Target, a lipoate–protein ligase from Candidatus Woesearchaeota (possibly a single domain): MMLKSIYKPDGGKLVRIEVDLLDNSINQIKICGDFFLHPEDGLEMIEANLVGIRMMERDIRMSIKQTVETKRLTLFGITPKDIAKAVMMAR

Starting design, a 93-residue minibinder: SREEMIKLLEELVDLLEKMSEKDFEELLKKYKGKDERAYILVSVARQMKKKILEKGGFPPENKEKYVESFYDVFKKDPEDLKILVKILRNYLQ

Predicted structure:
């Protein structure tokens, strides 16, 4: 069952989430929005690394931060905290 | 300041209209492996033009909408906007 959210952080760009849960962990996730990032495939890396993460704000935020750091992603108009909040809003 | 950013964004939209795909490719080639910040900013500018073209292009009535939309893209680091505008302006001179 796909849960959905739309969130516009103050001072940031809109993010849209579709997420499917298995045993309170992320089974599938799609992240879209009006923000930009480099490299362009970095969003898919974030999505892939969220699979299996517990549906808990801190776990999600830290997974995104780790991906940004290890894959050297640059985000324009959005932060890992913003994305994590949007995911949690889908519950 | 907000007013300074709005003026830079208005210029950015005008510069993006003038930049061709070949211009972007030339700038990306120039900066690849030489100036990572410039390379990333030119790459994002290319993405911005693609999005503008998908949303109806550059008729004058669309400009304010793009300026408002891009404000939050650069709000947290306005120096990125200044650098990008300077790169495109200098290239197109």
């Amino acid at each position: 069952m796909m849960l959905k959210s739309i969130y516009k952080p103050d001072g940031g760009k809109l993010v849209r989430i579709e997420v499917d849960l298995l045993d309170n962990s992320i089974n599938q996730i799609k992240i879209c929005g009006d923000f930009f990032l480099h490299p362009e495939d970095g969003l898919e890396m974030i999505e892939a690394n969220l699979v299996g993460i517990r549906m808990m704000e801190r776990d999600i935020r830290m997974s995104i931060k780790q991906t940004v750091e290890t894959k050297r992603l640059t985000l324009f108009g959005i932060t890992p905290k913003d994305i994590a909040k949007a995911v949690m809003m889908a519950r | 300041s907000r007013e300074e950013m709005i003026k830079l964004l208005e210029e950015l939209v005008d510069l993006l209209e003038k930049m061709s795909e070949k211009d972007f490719e030339e700038l990306l080639k120039k900066y690849k492996g030489k100036d990572e910040r410039a390379y990333i900013l030119v790459s994002v500018a290319r993405q911005m033009k693609k999005k503008i073209l998908e949303k109806g292009g550059f008729p004058p009535e669309n400009k304010e909408k793009y300026v408002e939309s891009f404000y939050d893209v650069f709000k947290k680091d306005p120096e990125d906007l200044k650098i990008l505008v300077k790169i495109l302006r200098n290239y197109l001179q």

The target's site includes strand residues Phe36, Leu37, His38, Thr74 and Phe76, loop residues Lys8, Gly11, Gly12, Lys13 and Asp34, and Glu40 in a helix. The binder meets it with helix 3, which lies across the two phenylalanines and His38, and helix 4, which also reaches the loop around Lys13.

All structures and binding outcomes here come from computation, with nothing measured. Each mutant is made from and compared with the working design, initially the starting sequence.

## Mutant 1

Problem: With leucine in place of Ile40, is the binder expected to keep, gain or lose binding?

Solution: It is likely to lose a great deal. Ile40, in helix 3, rests against the target's His38, Thr74 and Phe76, while the mutant cannot be placed reliably. Leucine is equally large but branches farther from the backbone, so shape may matter here.

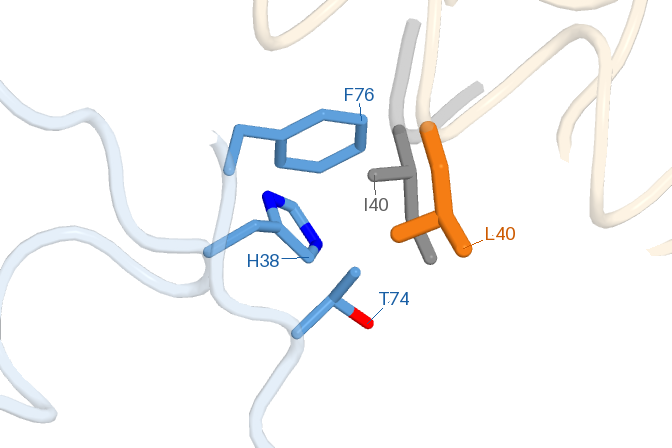
Leucine in place of Ile40 near target His38, Thr74 and Phe76, with the old side chain gray, the new one orange and the target's residues blue. Here and below, any dashes link polar atoms that lie close in one sampled model; a bond that most other predictions lack is treated as absent in the text.

## Mutant 2

Problem: What happens to binding with glutamine in place of Ile40?

Solution: Predicted binding deteriorates. Glutamine keeps the target's His38 and Thr74, hydrogen bonding to the latter, but loses Phe76. Binder Lys51 also gains a salt bridge to target Asp34. These polar gains apparently cannot replace isoleucine's nonpolar fit.

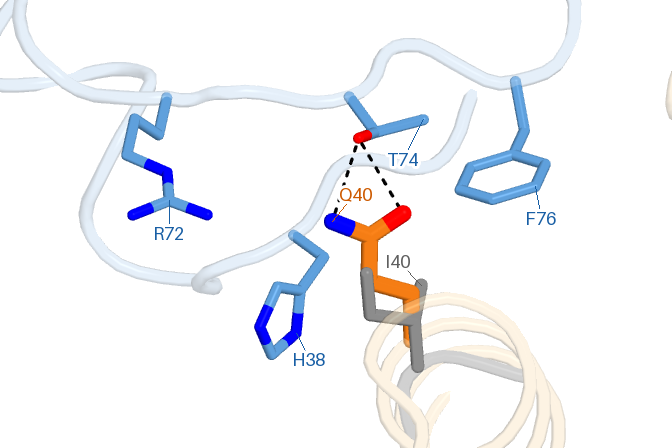
Glutamine in place of Ile40, with target His38, Arg72, Thr74 and Phe76.

## Mutant 3

Problem: Do glutamine in place of Tyr39 and aspartate in place of Lys75 make a stronger binder?

Solution: No, it is predicted to be weaker. Tyr39 in helix 3 leans on target His38, and Lys75 in helix 4 grazes target Gly11. Neither replacement holds a contact, though binder Lys51 again pairs with target Asp34. Losing the aromatic ring is a plausible cause, but the substitutions cannot be separated.

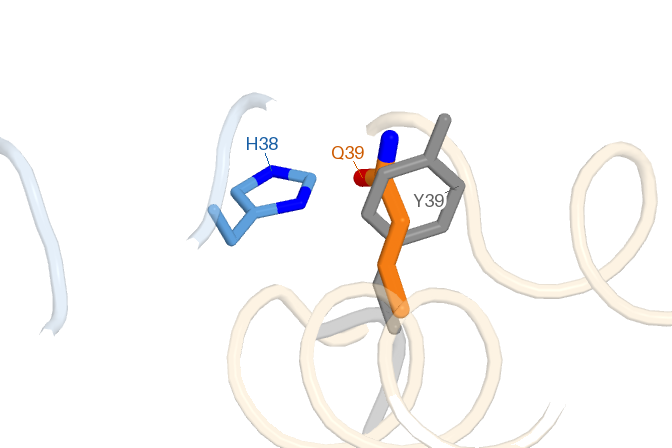
Glutamine in place of Tyr39, with target His38.

## Mutant 4

Problem: Should we expect binding to hold, rise or fall with arginine in place of Gln47 and phenylalanine in place of Val73?

Solution: It is likely to fall sharply, and no dependable bound arrangement emerges. Gln47 in helix 3 touches the target's Phe36 and Glu40 and hydrogen bonds to its Leu37 backbone. Val73 in helix 4 nestles among target Lys13, Phe36 and Phe76. Both replacements are bigger, and either might crowd the interface.

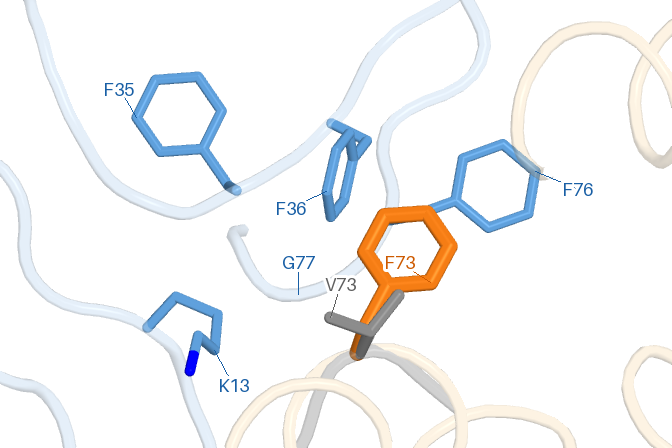
Phenylalanine in place of Val73, laid onto the earlier design's pose, with target Lys13, Phe35, Phe36, Phe76 and Gly77.

## Mutant 5

Problem: How does binding respond to leucine in place of Ser43 and tryptophan in place of Met48?

Solution: Predicted binding deteriorates greatly. In helix 3, Ser43 only brushes target His38, while Met48 lies against target Phe36. The mutant's position is uncertain, so its contacts cannot be read. Extra bulk at either site may prevent the helix from seating.

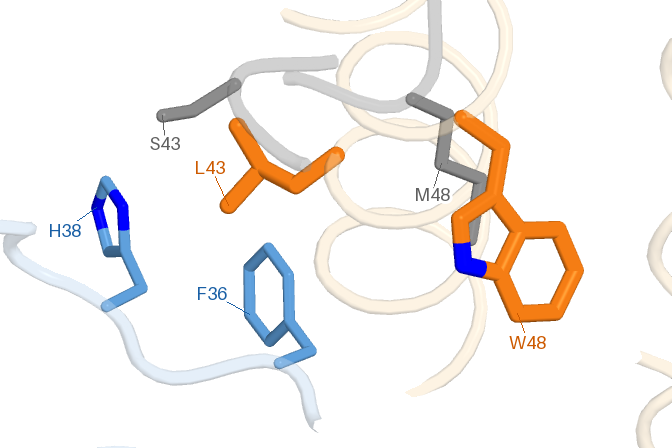
Leucine in place of Ser43 and tryptophan in place of Met48, with target Phe36 and His38.

## Mutant 6

Problem: Is the binder stronger with lysine in place of Glu10 and threonine in place of Val67?

Solution: Yes, it is predicted to be stronger, and it becomes the working design. Neither position, in helices 1 and 4 respectively, steadily touches the target before or after. A salt bridge appears between binder Lys55 and target Asp34, but the contacts do not show how either substitution helps.

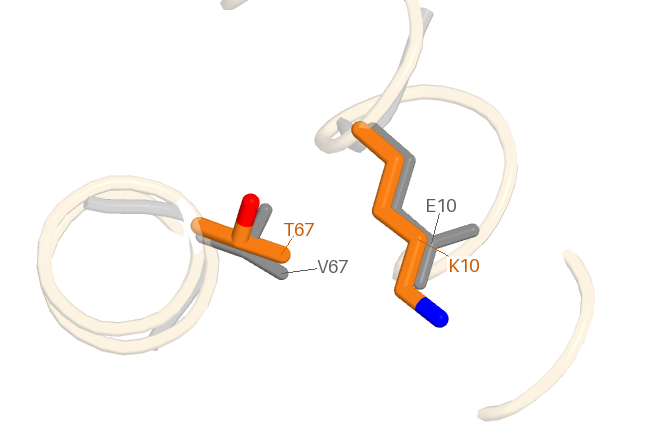
Lysine in place of Glu10 and threonine in place of Val67, with no target residue close enough to draw.

## Mutant 7

Problem: Is binding expected to be kept, gained or lost with arginine in place of Ile40 and alanine in place of Val44?

Solution: Much is likely to be lost, and the mutant finds no convincing placement. Ile40 and Val44, a helical turn apart, both cover target Phe76, and Val44 also meets target Phe36. Arginine brings charge to this nonpolar patch, while alanine covers less of it. Either could be responsible.

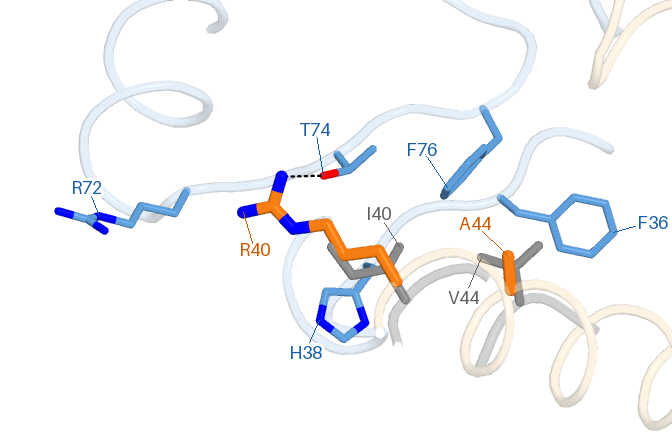
Arginine in place of Ile40 and alanine in place of Val44, with target Phe36, His38, Arg72, Thr74 and Phe76.

## Mutant 8

Problem: What happens with leucine in place of Gln47 and arginine in place of Lys55?

Solution: Binding probably stays level, and the working design is unchanged. Leucine still touches target Phe36 and Glu40 but cannot hydrogen bond to the Leu37 backbone. Arginine, farther along helix 3, preserves the salt bridge to target Asp34. Binder Ser43 also loses a hydrogen bond to target His38. Packing at position 47 may matter more than these hydrogen bonds.

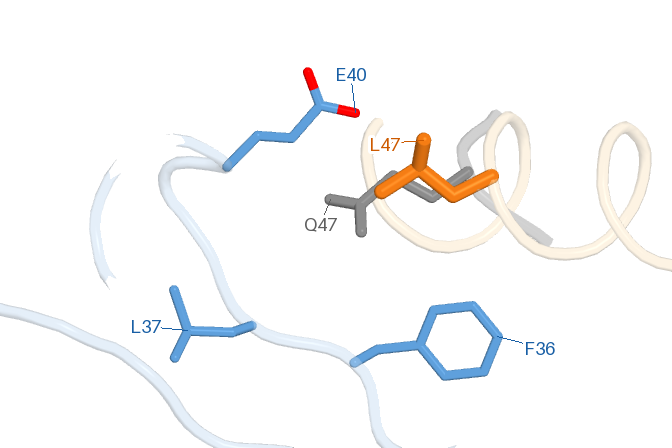
Leucine in place of Gln47, with target Phe36, Leu37 and Glu40.

## Mutant 9

Problem: Do glutamine in place of Lys55 and tyrosine in place of Phe70 strengthen the binder?

Solution: No, it is predicted to bind about as well, and neither is kept. Glutamine gives up the salt bridge to target Asp34, while tyrosine in helix 4 meets target Phe36 as phenylalanine did. Either the bridge contributes little or the tyrosine offsets its loss.

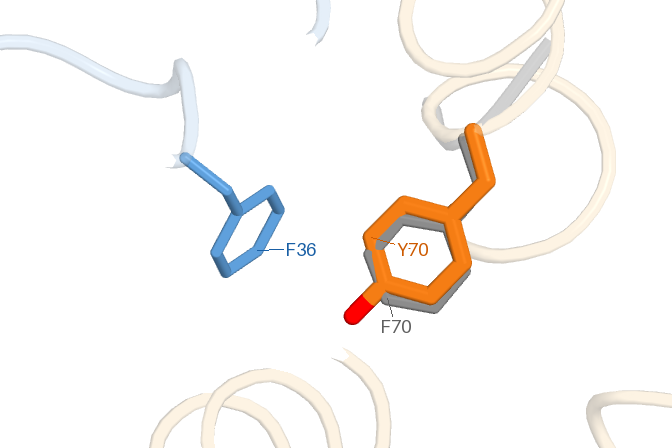
Tyrosine in place of Phe70, with target Phe36.

## Mutant 10

Problem: With only tyrosine in place of Phe70, should the binder keep, gain or lose binding?

Solution: It is likely to keep about the same binding, so Phe70 stays. The ring still meets target Phe36, and binder Lys51 gains a hydrogen bond to the target's Phe35 backbone. Since tyrosine alone brings no clear benefit, the Lys55 salt bridge lost in the previous mutant seems dispensable.

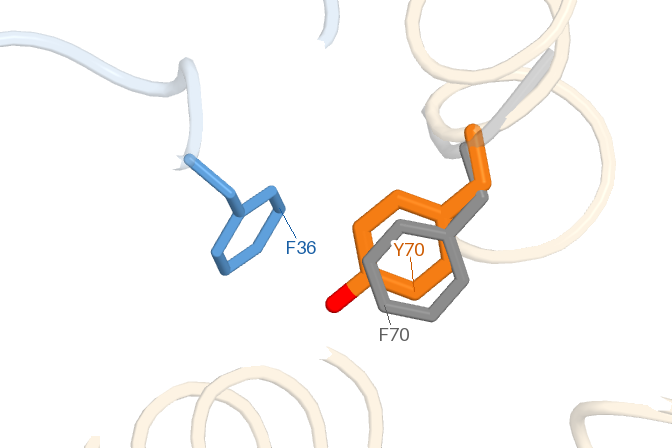
Tyrosine in place of Phe70 as a single substitution, with target Phe36.

## Mutant 11

Problem: What happens to binding with arginine in place of Lys51?

Solution: Predicted binding improves, and Arg51 joins the working design. In helix 3, lysine lies against target Phe36 and hydrogen bonds to the Gly33 backbone. Arginine keeps the Phe36 contact and bonds instead to the backbones of target Asp34 and Phe35. Its broad guanidinium group has several hydrogen bond donors, which probably suits these neighboring carbonyls.

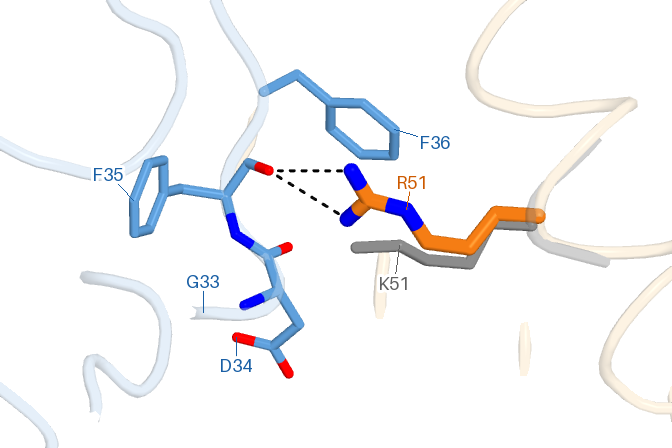
Arginine in place of Lys51, with target Gly33, Asp34, Phe35 and Phe36.

## Mutant 12

Problem: Does arginine in place of Leu41 give a stronger binder?

Solution: No, a weaker one is predicted. Leu41 in helix 3 sits against target Phe76, whereas arginine makes no lasting contact. A charged side chain may favor water and leave the ring less covered.

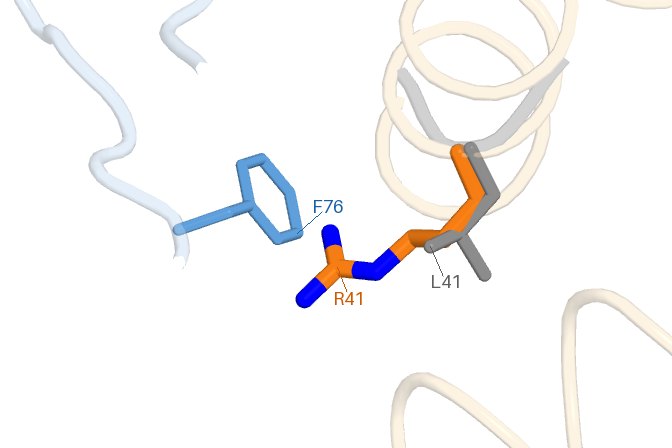
Arginine in place of Leu41, with target Phe76.

## Mutant 13

Problem: Is binding expected to hold, rise or fall with glutamine in place of Leu41 and lysine in place of Gln47?

Solution: It is likely to fall steeply, with no trustworthy model of the complex. Leu41's contact with target Phe76 and Gln47's with target Phe36, Leu37 and Glu40 are both at stake. Position 41 again turns polar, and position 47 again turns positive, which might have suited Glu40. The blame cannot be divided.

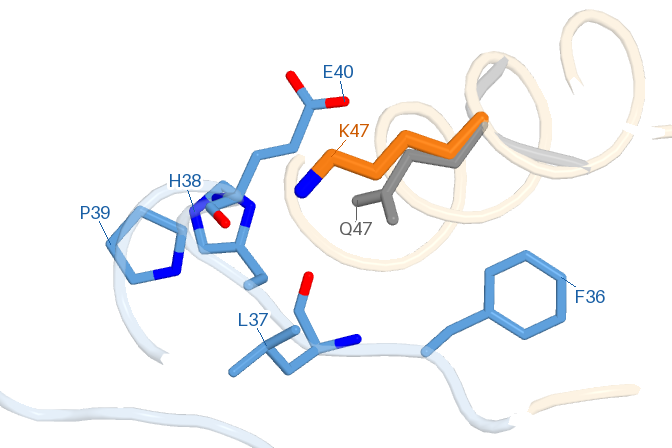
Lysine in place of Gln47, laid onto the earlier design's pose, with target Phe36, Leu37, His38, Pro39 and Glu40.

## Mutant 14

Problem: How does binding respond to arginine in place of Met48 and leucine in place of Lys75?

Solution: Predicted binding deteriorates greatly. Arginine still touches target Phe36, and leucine sits more firmly on target Gly11, but binder Ser69 loses a hydrogen bond to target Lys13. These modest shifts do not fully explain the drop. Position 48 may need methionine's slim, uncharged chain.

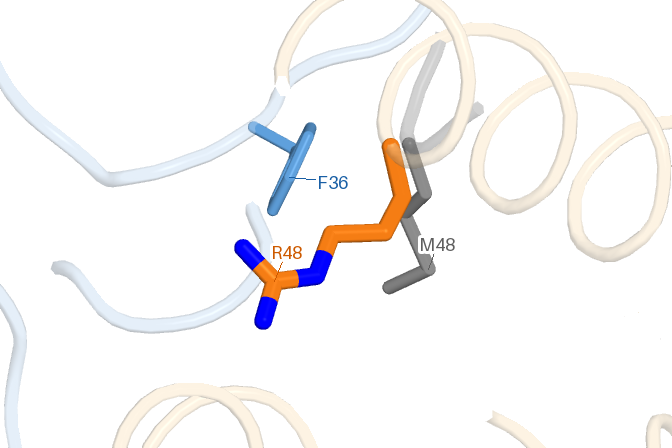
Arginine in place of Met48, with target Phe36.

## Mutant 15

Problem: Is the binder stronger with glutamate in place of Tyr39 and leucine in place of Ser69?

Solution: No, it is predicted to be far weaker. Glutamate loses the contact with target His38, as glutamine did. In helix 4, Ser69 hydrogen bonds to target Lys13 through both backbone and side chain, and leucine retains only the backbone bond. Both losses may contribute.

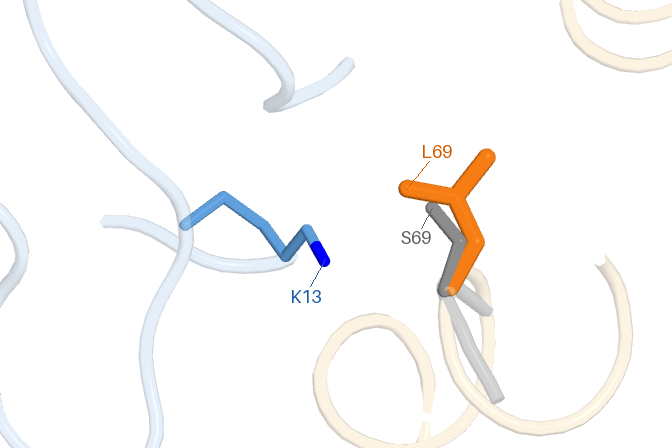
Leucine in place of Ser69, with target Lys13.

## Mutant 16

Problem: With threonine in place of Val73 and arginine in place of Asp77, should the binder keep, gain or lose binding?

Solution: It is likely to gain, and both enter the working design. Threonine, shaped much like valine, keeps target Phe36 and Phe76, lets go of Lys13, and forms a backbone-to-backbone hydrogen bond with target Gly77. Asp77, in a loop, had no steady contact, but arginine lies against target Phe76 and hydrogen bonds to the Leu75 backbone. Binder Phe74 now reaches target Phe76 too. The broader contact probably helps, though neither substitution can be credited alone.

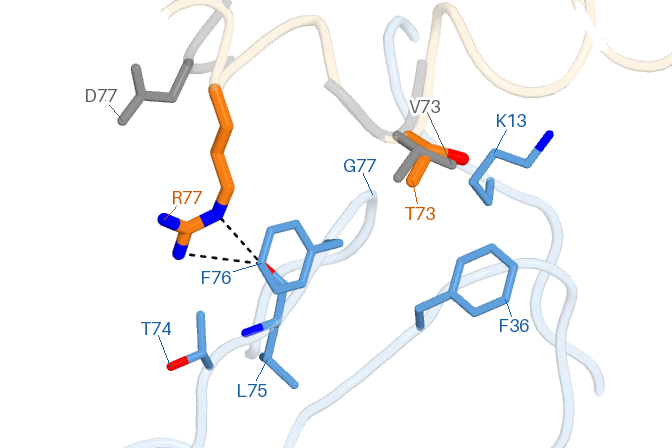
Threonine in place of Val73 and arginine in place of Asp77, with target Lys13, Phe36, Thr74, Leu75, Phe76 and Gly77.

## Mutant 17

Problem: What happens to binding with glutamine in place of Thr73?

Solution: Predicted binding deteriorates greatly. Glutamine touches target Lys13, Phe36 and Phe76 and hydrogen bonds to the Asp34 backbone, but the bond to target Gly77 disappears. Valine and threonine are both compact, so the longer chain may hold helix 4 away from a close fit.

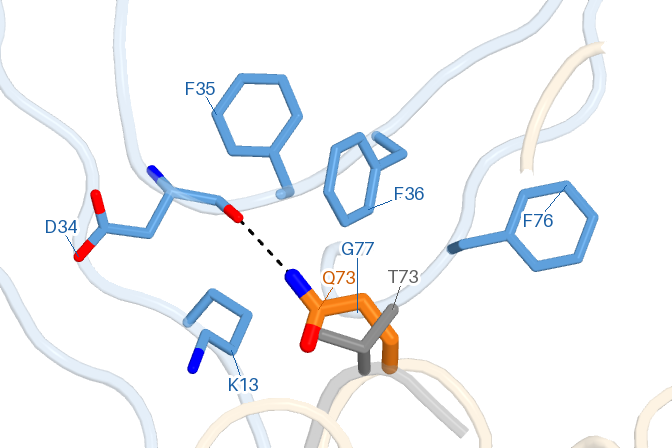
Glutamine in place of Thr73, with target Lys13, Asp34, Phe35, Phe36, Phe76 and Gly77.

## What this target wants

The best design is mutant 16: SREEMIKLLKELVDLLEKMSEKDFEELLKKYKGKDERAYILVSVARQMKKRILEKGGFPPENKEKYTESFYDTFKKRPEDLKILVKILRNYLQ

It carries Lys10, Thr67, Arg51, Thr73 and Arg77. It is predicted to bind far better than the start, with a confidently modelled interface.

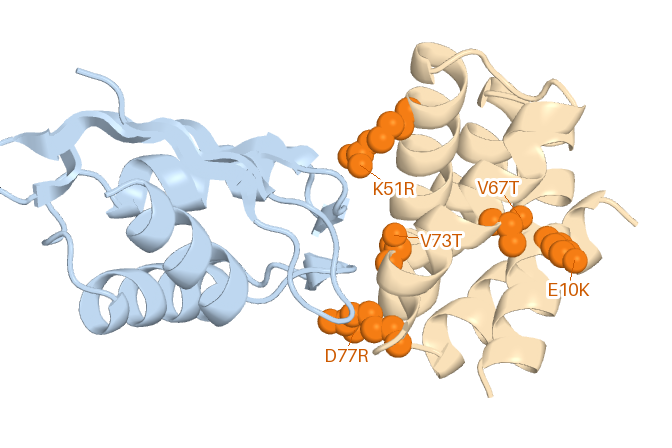
The whole final complex, with the target pale blue, the binder pale orange and side chains that differ from the start as orange spheres.

The predictions favor close, mostly nonpolar cover for the target's Phe36 and Phe76, supplied by binder Ile40, Leu41, Val44, Met48, Phe74 and either phenylalanine or tyrosine at 70. Position 73 suits a small, branched side chain, and position 47 appears to accept glutamine or leucine.

Around that center, they favor arginine reaching the target's backbone at binder position 51 and, on paired evidence, at 77. Tyr39 against target His38 and Ser69 against target Lys13 look worth keeping. Binder Asp72 pairs with target Lys8 but is untested, while the salt bridge from position 55 seems optional.

The predictions argue against replacing Ile40, even with leucine, making position 41 polar, or lengthening position 73. Less certainly, because these substitutions come only in pairs, they discourage bulk at 43 and 48 and positive charge at 47 and 48.